Mutating a helical minibinder against a DUF3800 protein

The starting design is an 87-residue helical minibinder that lays its first helix against the target, a DUF3800 domain-containing protein from Actinomycetes.

Target sequence: MDMESETSVLFNPAFCTLLLNKASANYEKKSGEALPVTFAFLILPSALHKPTREALPASTASSMWTWLTDHPILLMDFAERVRTFRPIAAAAITYGLRHAVLAGTPGAISAEKLRPQPRTLFPTQDWAACVKAAEFLGRWYGGTGADEATTLAHWGVRP

Starting binder: MTLSEILEFALLIAAILNSSDDDEDDAEFDEKEAELRKELDRFERGEISPDEFVERFVRIFGLDDADEADLKILFDMLREYEREQRR

Co-folded model of the target and the binder:
Amino acid sequence: MDMESETSVLFNPAFCTLLLNKASANYEKKSGEALPVTFAFLILPSALHKPTREALPASTASSMWTWLTDHPILLMDFAERVRTFRPIAAAAITYGLRHAVLAGTPGAISAEKLRPQPRTLFPTQDWAACVKAAEFLGRWYGGTGADEATTLAHWGVRP
Amino acid sequence: MTLSEILEFALLIAAILNSSDDDEDDAEFDEKEAELRKELDRFERGEISPDEFVERFVRIFGLDDADEADLKILFDMLREYEREQRR
Repeated sequence: MDMESETSVLFNPAFCTLLLNKASANYEKKSGEALPVTFAFLILPSALHKPTREALPASTASSMWTWLTDHPILLMDFAERVRTFRPIAAAAITYGLRHAVLAGTPGAISAEKLRPQPRTLFPTQDWAACVKAAEFLGRWYGGTGADEATTLAHWGVRP
Repeated sequence: MTLSEILEFALLIAAILNSSDDDEDDAEFDEKEAELRKELDRFERGEISPDEFVERFVRIFGLDDADEADLKILFDMLREYEREQRR
């Protein structure tokens, strides 16, 4: 799989910060808390990985832990994708903070209001699919009740 | 590179840079979007250059604090579209 060629079109900081804004908003709605930066670093490469976003369940009622056990092939290279994507995720967070699309607290980010309405913004299938995945992942992470270390361990990522 | 992708990126930038402007409503943004679509049509017809489109984009949305990097990405997308159209 050529991760670099597909993600280069989607790697711009504006799009990645949009994904983090949507993930943060959905995490907050579900958990009542700002999105841990650790989770942002997991969510962004997940939403930008087509095989992963196509395998996501239809509902957050599906257990994340069971899903991870059921998709070991998706996890084989996940830790490497997280490491490779780290500079892009950091740039997206910085961009979002600079433009007040994200707000920061120690170790966490939250979503600021973003306009315009999403219905006119992304008519193309791939961009819309990434946004939908970011929203889903935000809710999913927000619903686990697990701390950062436990979540990293289940995703196979070292802190 | 398609004109839809160029428009989507431009509108994303505009939305991000205007996100702290509590006074702008959806109707005002829609009017600016309609004006930008007219400029994109002019660009497609060869009536304005990538530089002119970016300048008009900045003016339409009042983007005083746009990062040069964002505008360069938009400019590069327009240049890529032109390159593809030569064939």

On binder helix 1, L12 packs against target A14, F15 and L18, and I16 against target A14, Y95, H99 and V101. Binder F9, A15 and L17 meet target N12, R115 and H99, respectively, while E8 lies against target L121, P123, T124 and W127. From helix 2, F29 touches target P116. Binder D67 forms a salt bridge with target R98, and D70 hydrogen-bonds to target Y95.

All structures and binding outcomes here are computed predictions, not measurements. Each design is made from, and compared with, the best so far, called the reference. Mutations are always in the binder.

The first design, E5M, is predicted to weaken binding. E5, on helix 1, only grazes target T124, yet with methionine there the binder has no reliable modelled placement. So light a contact does not explain the loss.

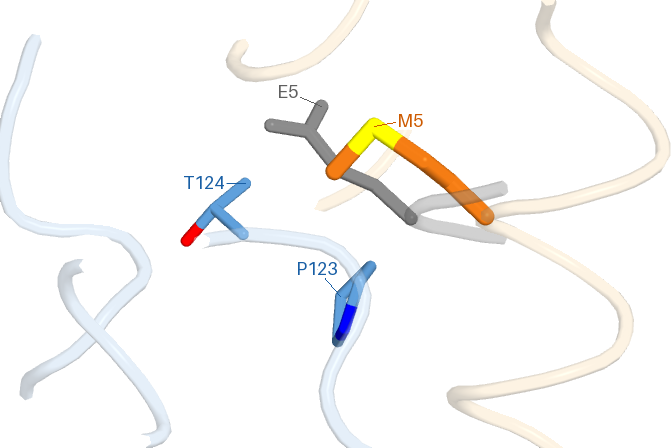
E5M near target P123 and T124, with the old side chain in gray, the new one in orange and target residues in blue. Throughout, dashed lines are the polar contacts of just the one model drawn; the discussion ignores those that don't recur across predictions.

With D70N, predicted affinity decreases. D70, on helix 4, rests against target Y95 as well as hydrogen-bonding to it, and the mutant cannot be placed with confidence. Asparagine keeps the size of aspartate but lacks its charge, which suggests that the charge helps here, perhaps because target R98 is nearby.

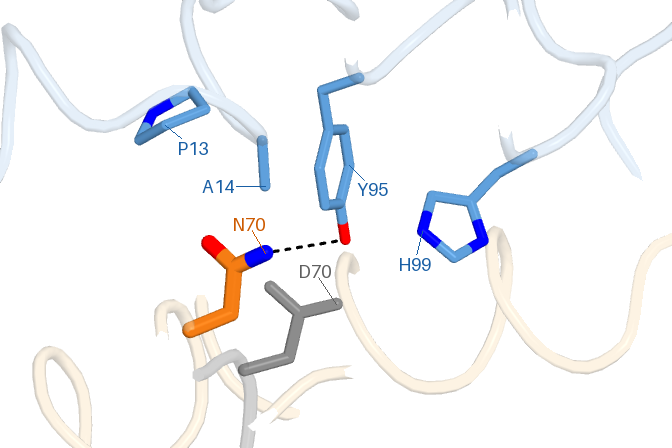
D70N beside target P13, A14, Y95 and H99.

E8Q+N18T is a far better predicted binder. Both mutations lie on helix 1. Q8 stays against target P123 and W127, though it gives up the glutamate's contact with target L121 and its hydrogen bond to the backbone of target T124. N18 has no consistent partner, whereas T18 hydrogen-bonds to target R115 through both backbone and side chain. Elsewhere, binder L7 gains target L121 and binder I73 gains target N12. Removing a charge from nonpolar surroundings may help, as may the new hydrogen bonds, but the two effects cannot be separated. This design becomes the reference.

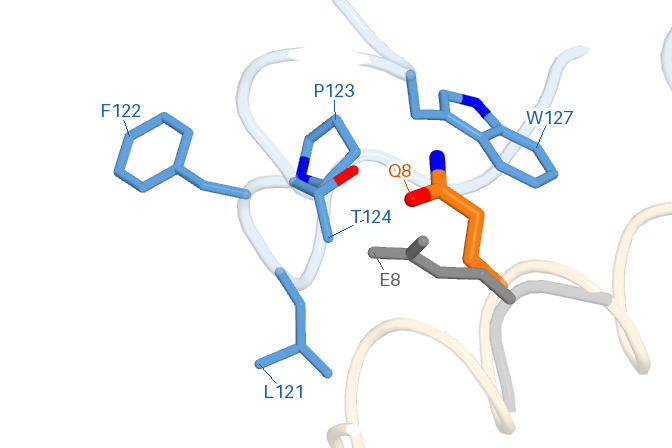
E8Q among target L121, F122, P123, T124 and W127.

The modelled interface deteriorates with E33D+D67S. On helix 2, E33 lies against target P118 and hydrogen-bonds to target T120, and aspartate, one carbon shorter, keeps neither contact. Binder loop residue D67 now only brushes target Y95 and H99, and serine loses even that. Shorter reach at position 33 is a plausible cause, although either mutation could contribute.

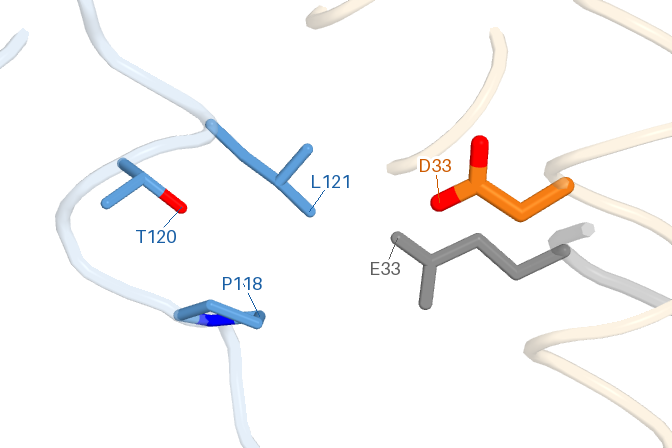
E33D beside target P118, T120 and L121.

A15Q is predicted to weaken binding greatly. The helix 1 alanine lightly touches target L114, R115 and Q117. Glutamine hydrogen-bonds to the backbone of target R115 and P116 and rests against target Q117, so the contacts alone would suggest a gain. One possibility is that a small side chain lets this target loop sit more comfortably against the helix. Added hydrogen bonds need not repay the cost of accommodating a larger polar group.

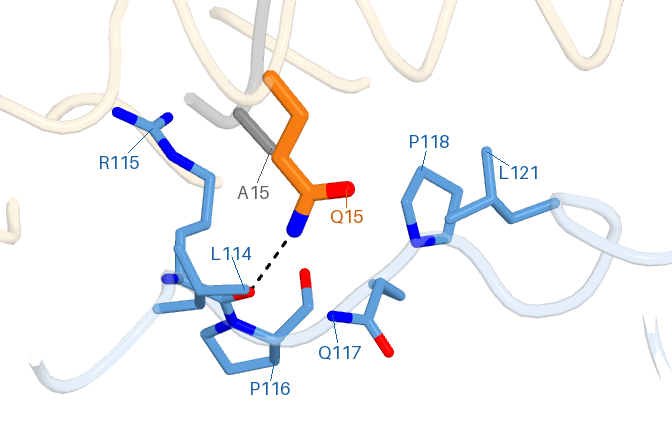
A15Q facing target L114, R115, P116, Q117, P118 and L121.

F9W+L17I+R37Q gives a much poorer predicted binder. On helix 1, tryptophan keeps the phenylalanine's contacts with target V9 and N12 and adds target F15 and W127, while I17 meets target H99 just as leucine does. On helix 2, Q37 loses the arginine's hydrogen bond to target T120. Binder L7 also leaves target L121. The bulky indole may shift the helix, but no single mutation can be blamed.

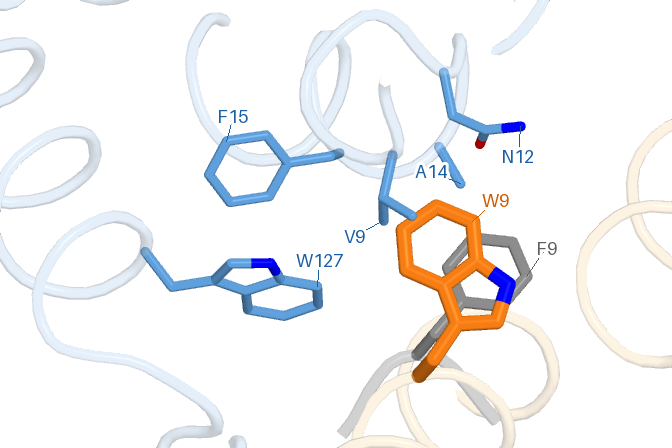
F9W among target V9, N12, A14, F15 and W127.

For L12T+I13F, predicted affinity decreases sharply. In the reference, L12 reaches from the middle of helix 1 to target A14, F15, L18, Q117 and W127, while I13 just skims target A14 and Y95. The mutant has no dependable bound arrangement. Small, polar threonine probably fills the leucine's largely hydrophobic site poorly, and phenylalanine may add crowding next door.

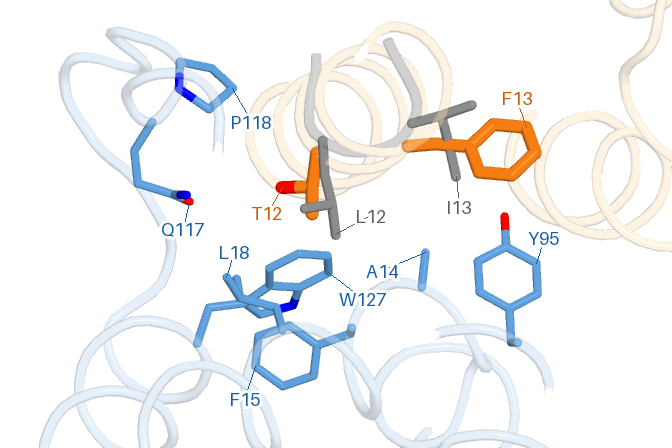
L12T+I13F with target A14, F15, L18, Y95, Q117, P118 and W127.

L7S makes the modelled interface deteriorate severely. L7, on helix 1, packs against target L121, and with serine the binder's placement becomes uncertain. Since this mutation stands alone, the leucine itself matters to the prediction. It probably shields the target leucine from water, and it may also stabilize the binder's helix, a conformation that serine favors less.

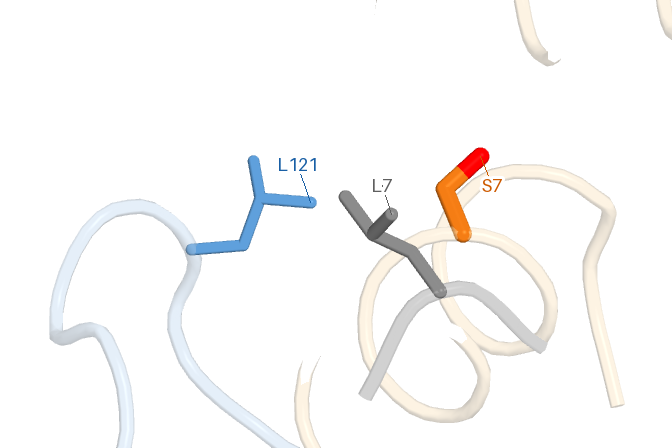
L7S beside target L121, with the mutant superimposed on the reference pose.

A15D+I16L+E33V is a far poorer predicted binder. No trustworthy pose emerges, so only the old contacts offer clues. A15D puts a charge where alanine skirts target L114, R115 and Q117. I16L changes the branching of a side chain fitted against target A14, Y95, H99 and V101. E33V removes the group that hydrogen-bonds to target T120. Any of these could be costly.

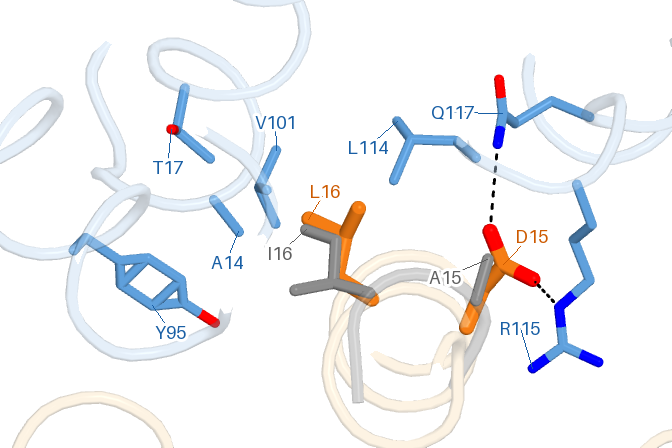
A15D+I16L with target A14, T17, Y95, V101, L114, R115 and Q117.

Q8F+S19I+R37K is predicted to weaken binding substantially. F8 retains target P123 and W127 and adds target F15 and F122. In the loop after helix 1, I19 trades the serine's hydrogen bond to the backbone of target R115 for packing against target L114, and K37 loses the arginine's bond to target T120. Binder S4 gains target P123, but binder L12 parts from target W127 and binder I73 from target N12. The new nonpolar contacts may come at the expense of better ones.

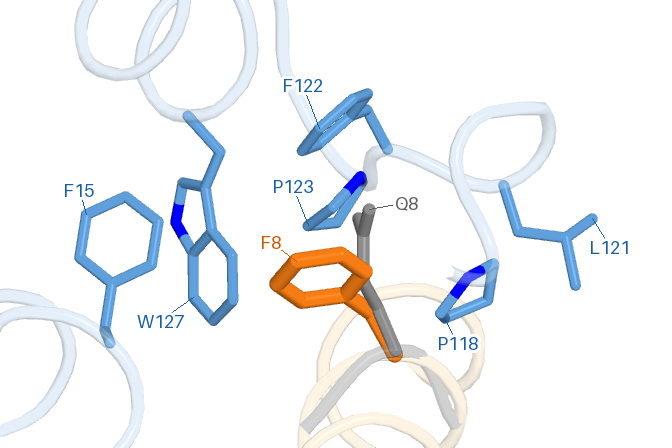
Q8F among target F15, P118, L121, F122, P123 and W127.

With Q8I+S19Q, predicted affinity decreases steeply. I8 adds target T120 and L121 to the glutamine's partners. Q19 keeps the bond to the backbone of target R115, adds one to that of target K113 and touches target L114. However, binder L7 loses target L121, and binder D26 loses a salt bridge with target R115. Local gains again appear to disturb the fit elsewhere.

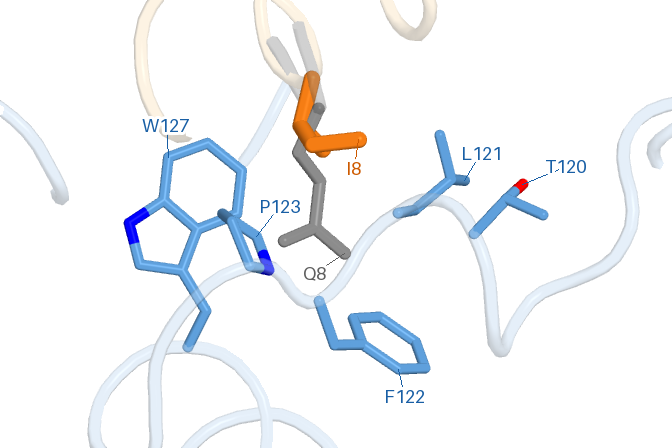
Q8I beside target T120, L121, F122, P123 and W127.

R37F is a poorer predicted binder. Phenylalanine cannot reproduce the arginine's hydrogen bond to target T120 and finds no stable partner. Binder F9 gains target F15 and W127, and binder D70 gains a salt bridge with target R98, but these do not compensate. Glutamine, lysine and phenylalanine all lose the same bond, consistent with a role for arginine's reach in this reference.

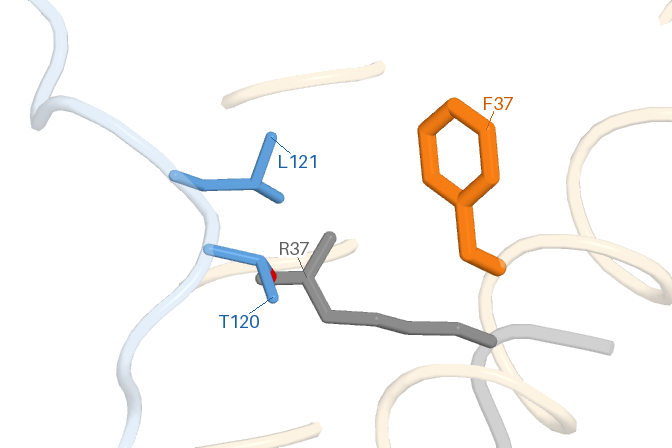
R37F near target T120 and L121.

Under S4D+D21R+D67S, the modelled interface deteriorates. S4, early in helix 1, grazes target L121 and F122, and aspartate grazes only the former. Binder loop position 21 has no lasting contact before or after, and S67 loses faint contacts with target Y95 and H99. These small differences leave the result unexplained. D67S is shared with an earlier poorer design, but is not tested alone.

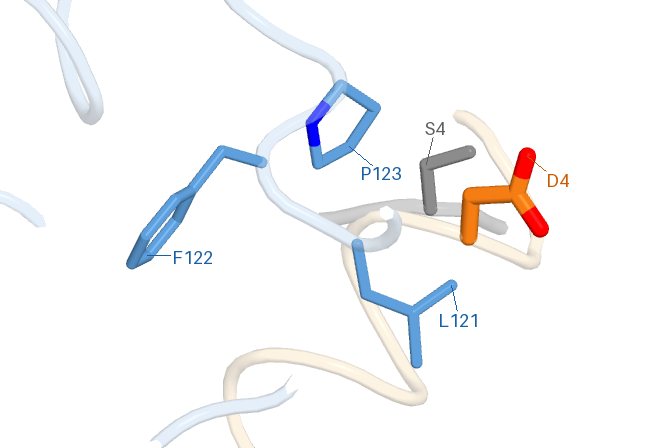
S4D near target L121, F122 and P123.

L11Y+D30E+E80R is predicted to strengthen binding. On helix 1, L11 hardly reaches target Q117 and P118, whereas tyrosine packs against both. On helix 2, D30 has no regular partner, but the longer glutamate meets target P118 and hydrogen-bonds to the backbone of target R119. On helix 4, R80 comes just within reach of target T7, S8 and V9, where E80 makes no sustained contact. Binder M1 and F9 gain packing, while binder D70 lets go of target Y95. Aromatic rings often pack well against proline, and better coverage of target P118 may explain the gain, though the credit belongs to the set. All three mutations enter the new reference.

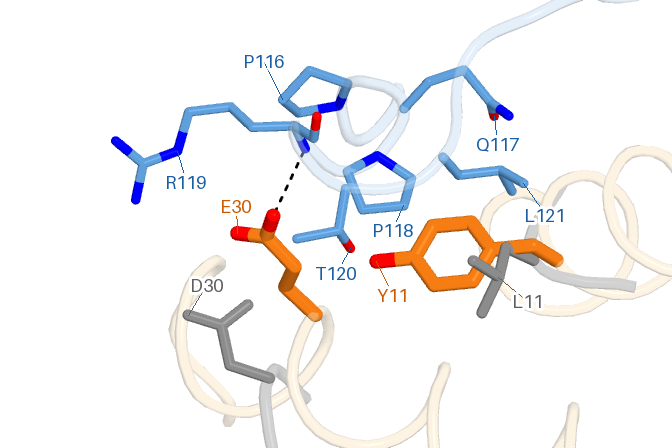
L11Y+D30E along target P116, Q117, P118, R119, T120 and L121.

With F9L, the modelled interface improves. F9 packs against target V9, L10, F15 and W127, while leucine only brushes target N12, A14 and W127. Binder I13 now settles against target A14, and binder D21 loses a backbone hydrogen bond to target R115. A smaller side chain may let helix 1 seat better, a reading consistent with the poor prediction for the design containing F9W. The mutation is kept.

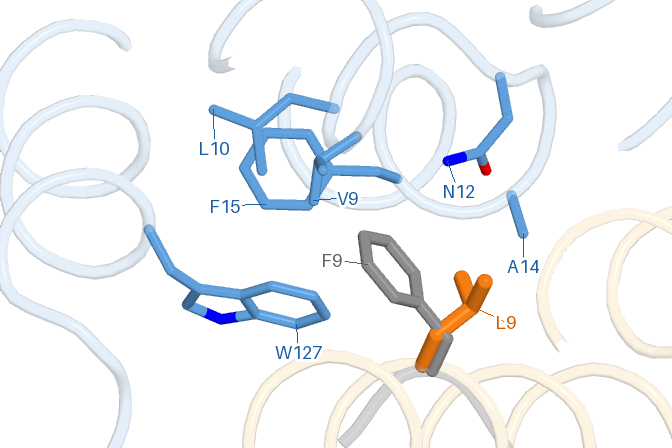
F9L among target V9, L10, N12, A14, F15 and W127.

The best design overall is E8Q+F9L+L11Y+N18T+D30E+E80R, a far better predicted binder than the start, with a confidently modelled interface.

Its sequence: MTLSEILQLAYLIAAILTSSDDDEDDAEFEEKEAELRKELDRFERGEISPDEFVERFVRIFGLDDADEADLKILFDMLRRYEREQRR

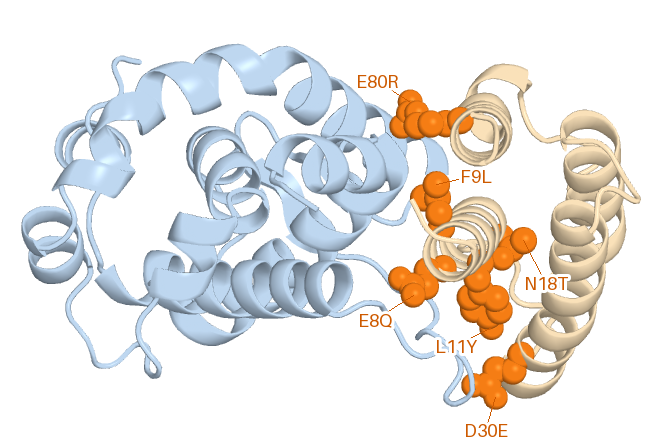
The whole final complex, with the target in pale blue, the binder in pale orange and side chains that differ from the start as orange spheres.

Against this target, the predictions favor a hydrophobic face on binder helix 1: L12 against target A14, F15, L18 and W127, I16 against target A14, Y95, H99 and V101, and L7 against target L121. Around that core they favor a small alanine at position 15 and leucine over phenylalanine at position 9. As parts of combined changes, they also favor neutral, polar Q8, which in the best design hydrogen-bonds to the backbone of target F122 and T124, and aromatic Y11 with the longer acid E30, which join E33 around target P118. Acidic binder side chains suit the target's arginines, with D26 pairing with target R115, and D67 and D70 with target R98.

The predictions argue against shrinking binder L7 or L12 to polar residues, neutralizing D70, enlarging A15, or exchanging E5 or R37 for nonpolar side chains. Designs combining a hydrophobic residue at position 8 with a larger one at position 19 also fare poorly. Extra contacts at a mutated position appear to help only when the rest of the binder remains well seated.